User: The target is quinoline 2-oxidoreductase from Treponema.

Target sequence: MNIRFTLNTEQVHVDAMPHERLSTVLRRCFHLPSIKGSHGHGENGASTILFNGEAVSAYIIPFFLAHETQIVTLDFFQKTKRGRWIVACFAQHHISFCGYCDAGKILTAESLLQRNSVPNEEEVRHAFSGMQCRCTDINALIRALQRMPACHEFS

Starting binder sequence: SPYVEASLDAFEEFYGPRLSKKQVREMRKKMRKEFEKTFEKMEKGENPVEEFFKKFRKIRKEFQ

This is the structural model for those sequences.
Amino acid sequence: MNIRFTLNTEQVHVDAMPHERLSTVLRRCFHLPSIKGSHGHGENGASTILFNGEAVSAYIIPFFLAHETQIVTLDFFQKTKRGRWIVACFAQHHISFCGYCDAGKILTAESLLQRNSVPNEEEVRHAFSGMQCRCTDINALIRALQRMPACHEFS
Amino acid sequence: SPYVEASLDAFEEFYGPRLSKKQVREMRKKMRKEFEKTFEKMEKGENPVEEFFKKFRKIRKEFQ
Repeated sequence: MNIRFTLNTEQVHVDAMPHERLSTVLRRCFHLPSIKGSHGHGENGASTILFNGEAVSAYIIPFFLAHETQIVTLDFFQKTKRGRWIVACFAQHHISFCGYCDAGKILTAESLLQRNSVPNEEEVRHAFSGMQCRCTDINALIRALQRMPACHEFS
Repeated sequence: SPYVEASLDAFEEFYGPRLSKKQVREMRKKMRKEFEKTFEKMEKGENPVEEFFKKFRKIRKEFQ
């Protein structure tokens, strides 16, 4: 099956089997260090992408679903002004980055803030509910995200 | 279809460890319907991605 999509602002054409995991296809066809393919099933956020602006694990997305979508990986997003702002705000609130769940934290935060710039506790818990990150306490994420609008951030 | 079943296996691998056997069966049943509809619509040349994610978010909420 040959499909096309936007990957980090670039139009790409990819041929793969319809049911292949999108994480597997992206790692095979592109250099994307932010997508960790060897750490279980991606439940720790290691394979998180923005899929039409929604934070989702690329592990659970079948290849056929990516046709005519916009995909953003942390490889690109972390270099943007917006990505750097989120990282700086997390650092100010003592949110650490272990190298494996970084995409999950940063991209889930971006997706949530796009929906609601001042999220309540329940909205944060729901946005992170699919991620089993052992390096960060959910209560710390809630505190950080509720205080992000006050964060002073361009470093 | 064999493509839908492979996609459901990925979902079970990802969510299943935190769910009971009954919850896994219910999740698979609901996700199967959505994957089948989505794959059929794409074969017809439609773009069902937004509709799929609306349903997916509801199903995920139900099991969280």

Expert: Every structure and binding outcome discussed here comes from a prediction model, with nothing measured.

User: What does Y3H in the binder's first helix do?

Expert: Computed binding stays level with the start, which remains the incumbent, or best design so far. Y3 lies against target M17, P18 and H19, whereas the smaller histidine reaches only H19. Binder E13 and F14 also lose contact with target H41, so these interactions appear dispensable.

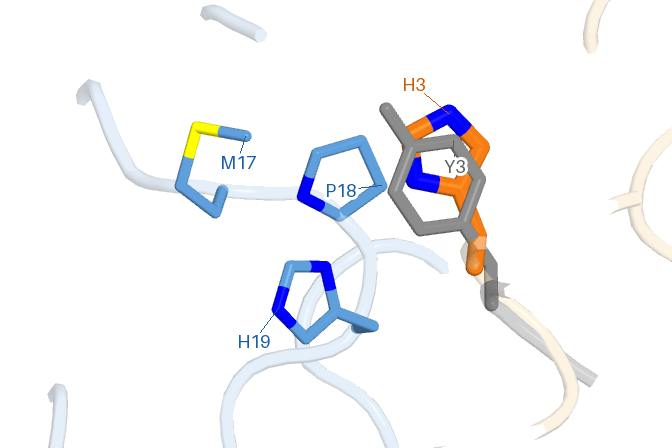
Y3H beside target M17, P18 and H19, with the old side chain gray, the new one orange and target residues blue. Here and below, any dashes link polar atoms that lie close in one sampled model; the discussion ignores those that don't recur across predictions.

User: What about E13D/V49A?

Expert: The calculation has no real preference, so the incumbent stays. In helix 1, the shorter aspartate keeps the salt bridge to target R21 and the hydrogen bond to Y59, while giving up H41. In helix 3, valine touches target F51, L65 and T69, but alanine reaches only L65. Shortening both side chains together seems tolerable.

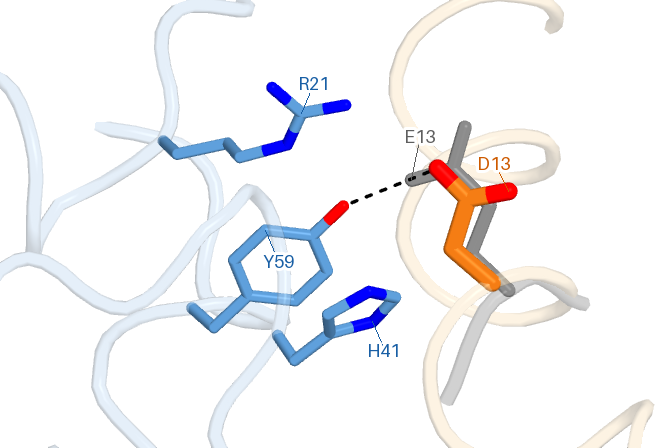
E13D with target R21, H41 and Y59.

User: How does S7Y/R60I fare?

Expert: Computed binding goes down, and the mutant is dropped. S7 in helix 1 only grazes target P62 and F64, while tyrosine rests on target I60 and P62 and hydrogen-bonds to the I60 backbone. In helix 3, R60 brushes target E54, but isoleucine finds no lasting partner. The added bulk or the lost positive charge could be responsible; this pair cannot distinguish them.

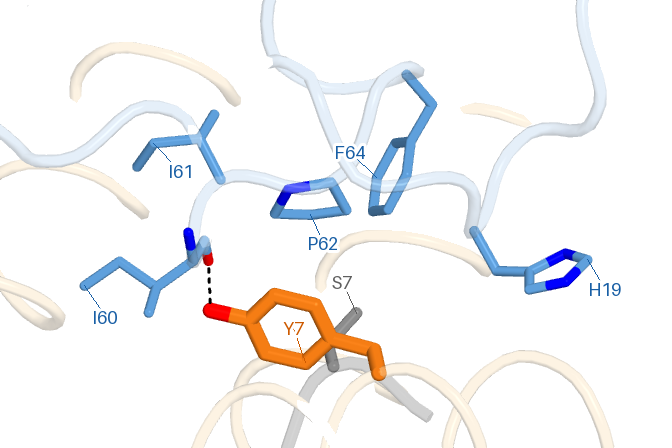
S7Y with target I60, P62 and F64.

User: And F11M?

Expert: It leaves computed binding about the same and is not kept. Methionine meets target I60 just as phenylalanine does, suggesting that this helix 1 position can cover the aliphatic side chain without a ring. Neighboring binder A10 also gains contact with target Y59 and I60.

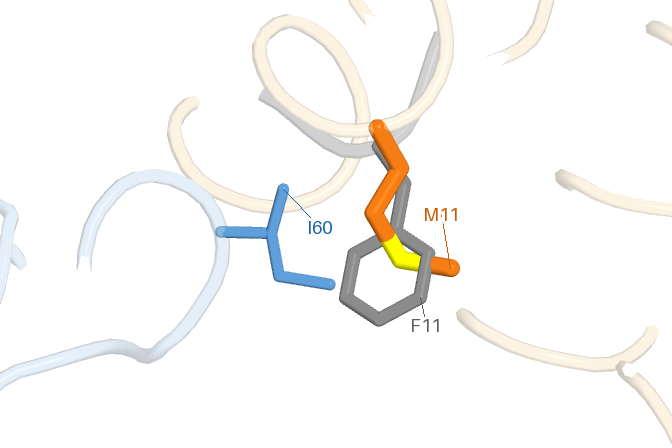
F11M beside target I60.

User: What happens with F14W/F52Y?

Expert: This mutant is disfavored by the calculation and set aside. In helix 1, tryptophan retains phenylalanine's contacts with target G42, E43, S57 and I60, exchanging H41 for Y59. In helix 3, either ring at position 52 touches target L65. The larger indole or a hydroxyl in hydrophobic surroundings might be costly, but the contacts do not settle it.

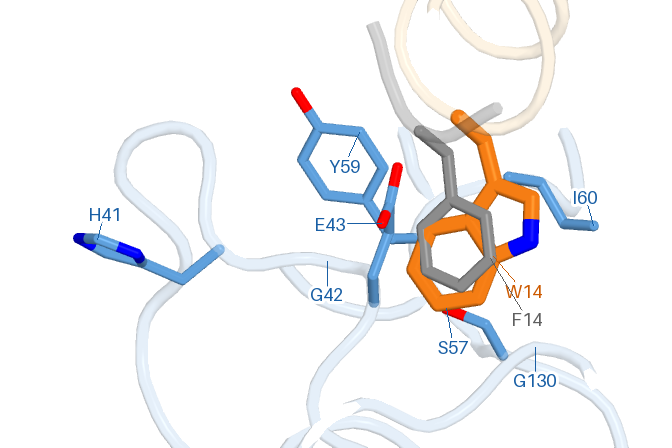
F14W with target H41, G42, E43, S57, Y59 and I60.

User: What does M42F do?

Expert: Computed binding goes up, making M42F the incumbent. Methionine at this helix 2 position touches only target F64, while phenylalanine spans target M1, F64 and H67. A broad, rigid ring probably covers this partly aromatic patch better than a flexible chain. The gain comes even though binder E13 and F14 lose contact with target H41.

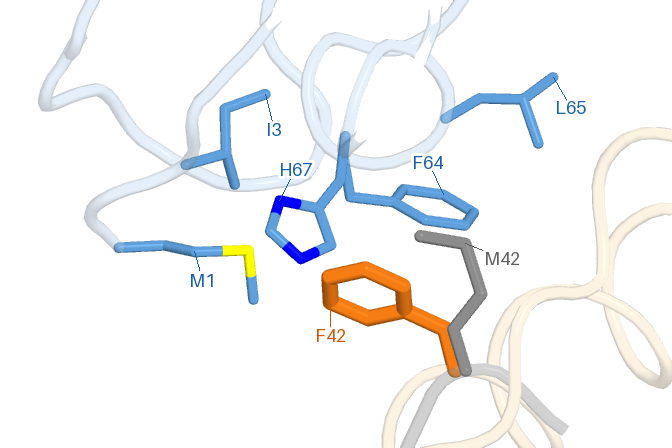
M42F with target M1, F64 and H67.

User: How about T38Y on that background?

Expert: The calculation disfavors it, so T38 stays. Threonine in helix 2 touches target F64, and tyrosine extends to L65 as well. However, binder F42, one helical turn away, loses its own contact with target F64. The two binder rings may be competing for the same surface.

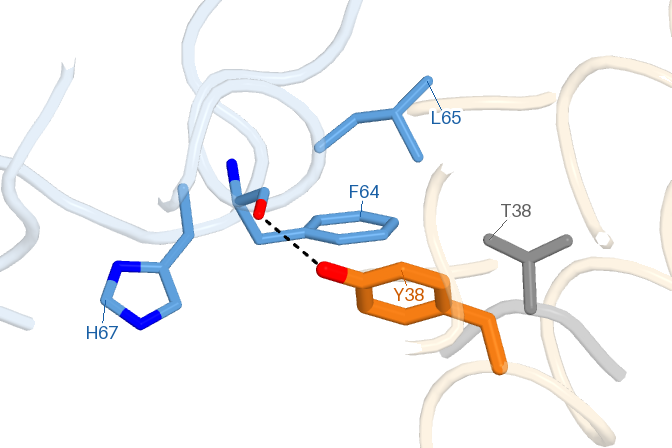
T38Y with target F64, L65 and H67.

User: What is the result for F35V?

Expert: Computed binding drops, and the incumbent holds. F35 in helix 2 sits against target P62, whereas valine merely brushes target H19. A small, branched side chain may fill this space poorly, and valine is also a weaker helix former.

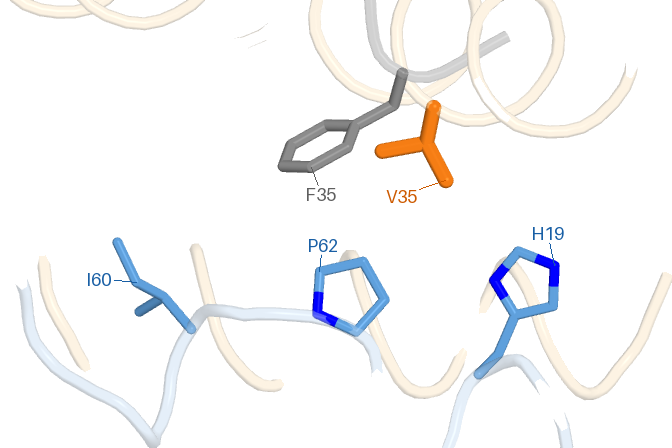
F35V with target H19, I60 and P62.

User: And R18E/F35L?

Expert: Computed binding is essentially unchanged, and neither mutation is kept. R18, in a binder loop, hydrogen-bonds to the backbone of target S129, while glutamate only skims S129 and G130. Leucine at 35 loses target P62 and has no stable replacement. Losing that contact therefore seems insufficient to explain F35V. Leucine may better preserve the binder's own packing, though R18E clouds the comparison.

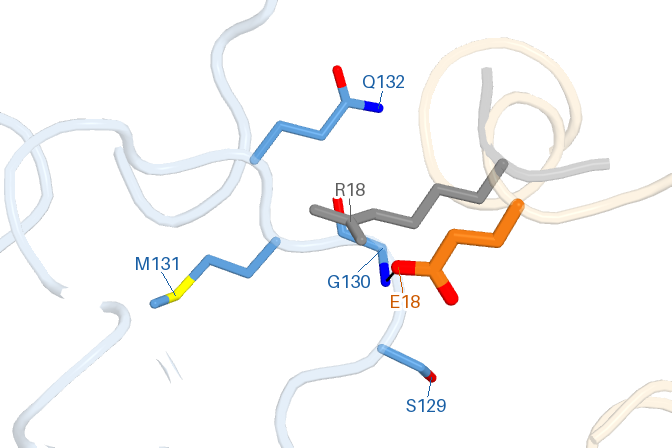
R18E with target S129, G130, M131 and Q132.

User: What comes of V49R?

Expert: It is neither favored nor disfavored by the calculation, so V49 remains. Arginine preserves valine's contacts with target F51, L65 and T69 and adds a hydrogen bond to the H67 backbone. Its aliphatic stem plausibly stands in for valine. Meanwhile, binder F42 loses target H67, which may offset any gain.

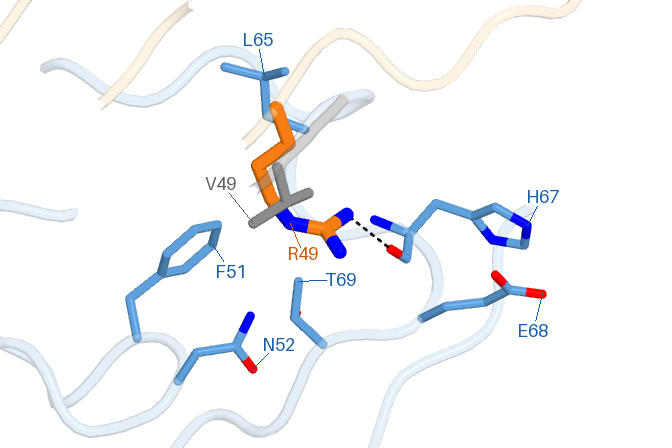
V49R with target F51, L65, H67 and T69.

User: How does F42V/Q64N compare?

Expert: Computed binding goes down relative to the incumbent, which stays. Valine at 42 keeps target F64 but no longer reaches M1 or H67. At the binder's C-terminus, Q64 hydrogen-bonds to target H126, while the shorter asparagine only grazes target S129. Both mutations remove interactions, so neither can be blamed alone.

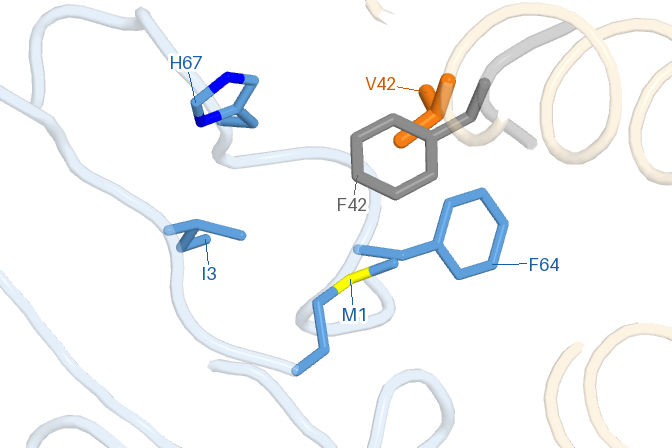
F42V with target M1, F64 and H67.

User: What about Y3S?

Expert: The calculation favors it, and the incumbent becomes Y3S/M42F. Before the mutation, Y3 leans on target H19 and forms a backbone hydrogen bond with it; serine hardly touches that residue. Elsewhere, binder R60 gains a salt bridge to target E43, and binder Q64 loses its hydrogen bond to target H126. The local contacts do not explain the gain, though removing the ring may let the binder settle differently.

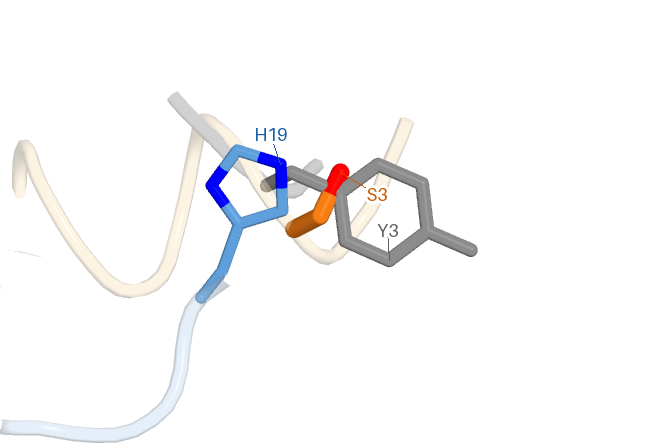
Y3S beside target H19.

User: What happens with F14Y/F53M?

Expert: Computed binding rises, and both mutations join the incumbent. Tyrosine keeps phenylalanine's packing against target E43, S57 and I60 and adds a hydrogen bond to the G45 backbone. Its main-chain hydrogen bond moves from target G42 to E43. In helix 3, methionine at 53 retains target F51 but gives up V56 and I61. A ring with a polar tip plausibly suits the exposed backbone of the target's glycine-rich loop, but neither mutation is tested alone.

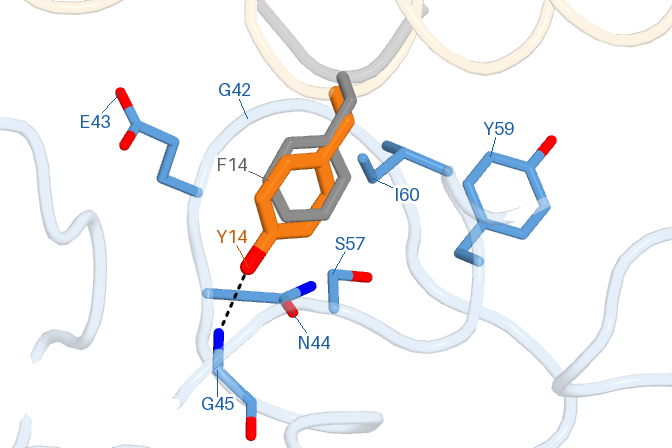
F14Y with target G42, E43, G45, S57 and I60.

User: And F42K?

Expert: Computed binding falls sharply, so F42 stays. The ring's contacts with target M1, F64 and H67 disappear, and lysine forms a salt bridge with target D15 as the binder adopts a different pose. A charge is probably unwelcome on this largely nonpolar patch, which may help set the binder's orientation.

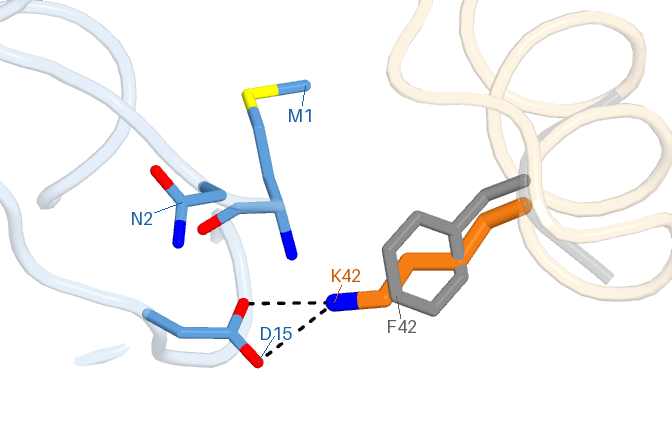
F42K, with the old binder laid onto the new pose, near target M1, N2 and D15.

User: What does K61R do?

Expert: Computed binding holds steady, as does the incumbent. Both long, positive side chains rest against target H126 from helix 3, so they appear interchangeable. Binder R60 loses its salt bridge to target E43, and binder Q64 its hydrogen bond to target H126, without evident cost.

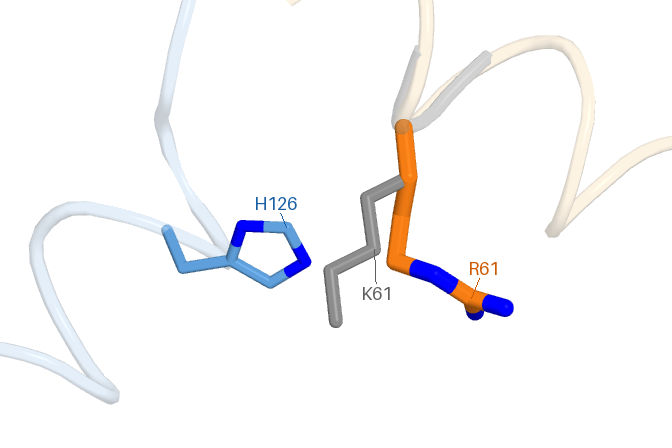
K61R beside target H126.

User: How does Y14M/F42V fare?

Expert: The calculation rates it about equal to the incumbent, and it is not adopted. Methionine loses tyrosine's hydrogen bonds but keeps target S57 and I60 and reaches N44 and G130. Valine at 42 again touches only target F64. Contacts along helix 1 also rearrange, with binder A6 engaging target R21 and binder S7 bonding to the backbone of target I60. These changes may compensate for the smaller residue at 42, or valine may cost little there.

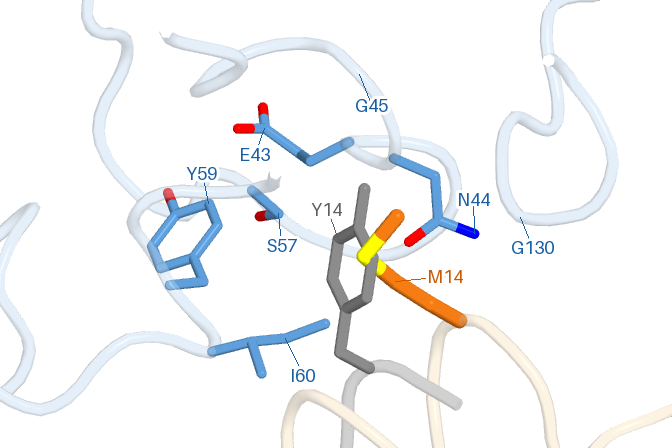
Y14M with target N44, G45, S57, I60 and G130.

User: What about F35E?

Expert: It is strongly disfavored by the calculation and is dropped. Glutamate still touches target P62, and adds a hydrogen bond to H19 and a salt bridge to R21. Yet binder E13 loses its hydrogen bond to target Y59, and binder Y14 loses target G45 and I60. A charge at this hydrophobic position may unsettle helix 1 enough to outweigh the new polar contacts.

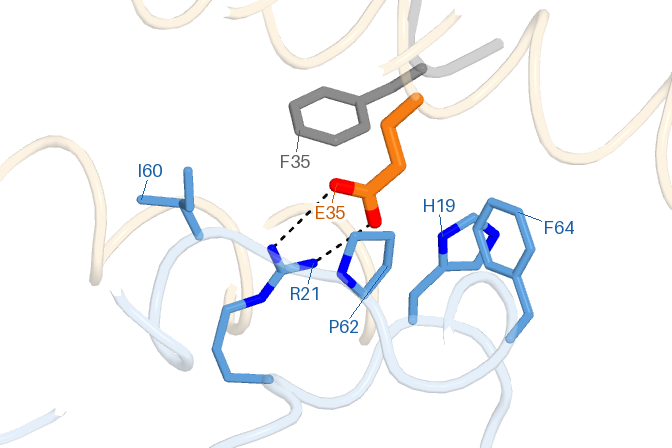
F35E with target H19, R21, I60 and P62.

User: Which design is best overall?

Expert: It is Y3S/F14Y/M42F/F53M, with computed binding far above the start and a confidently predicted interface.

Final sequence: SPSVEASLDAFEEYYGPRLSKKQVREMRKKMRKEFEKTFEKFEKGENPVEEFMKKFRKIRKEFQ

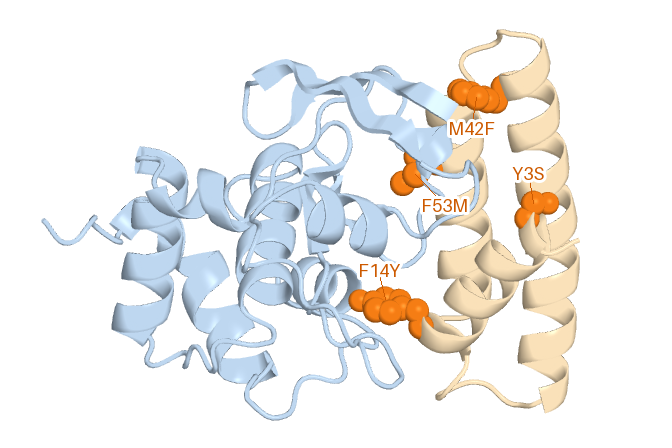
The final complex, with the target pale blue, the binder pale orange and side chains that differ from the start as orange spheres.

User: What does this target want from a binder?

Expert: The predictions favor hydrophobic coverage of target I60, P62, F64 and L65. Phenylalanine at binder position 42 has the clearest support, spanning target M1, F64 and H67. Position 35 suits a sizable nonpolar residue, and position 11 accepts phenylalanine or methionine against target I60. Binder V49, F52 and M53 cover the patch around target F51 and L65, with position 49 tolerating varied side chains.

The predictions also favor a small serine at binder position 3, and tyrosine at 14 when paired with methionine at 53. Polar contacts surround this core, including binder E13 with target Y59 and binder R57 with target E54, though their individual value is untested.

They argue against lysine at 42, glutamate or valine at 35, and a bulky tyrosine at 38 beside binder F42. The combinations S7Y/R60I, F14W/F52Y and F42V/Q64N are disfavored as pairs. In these predictions, a new salt bridge does not make up for placing a charge at binder position 35 or 42.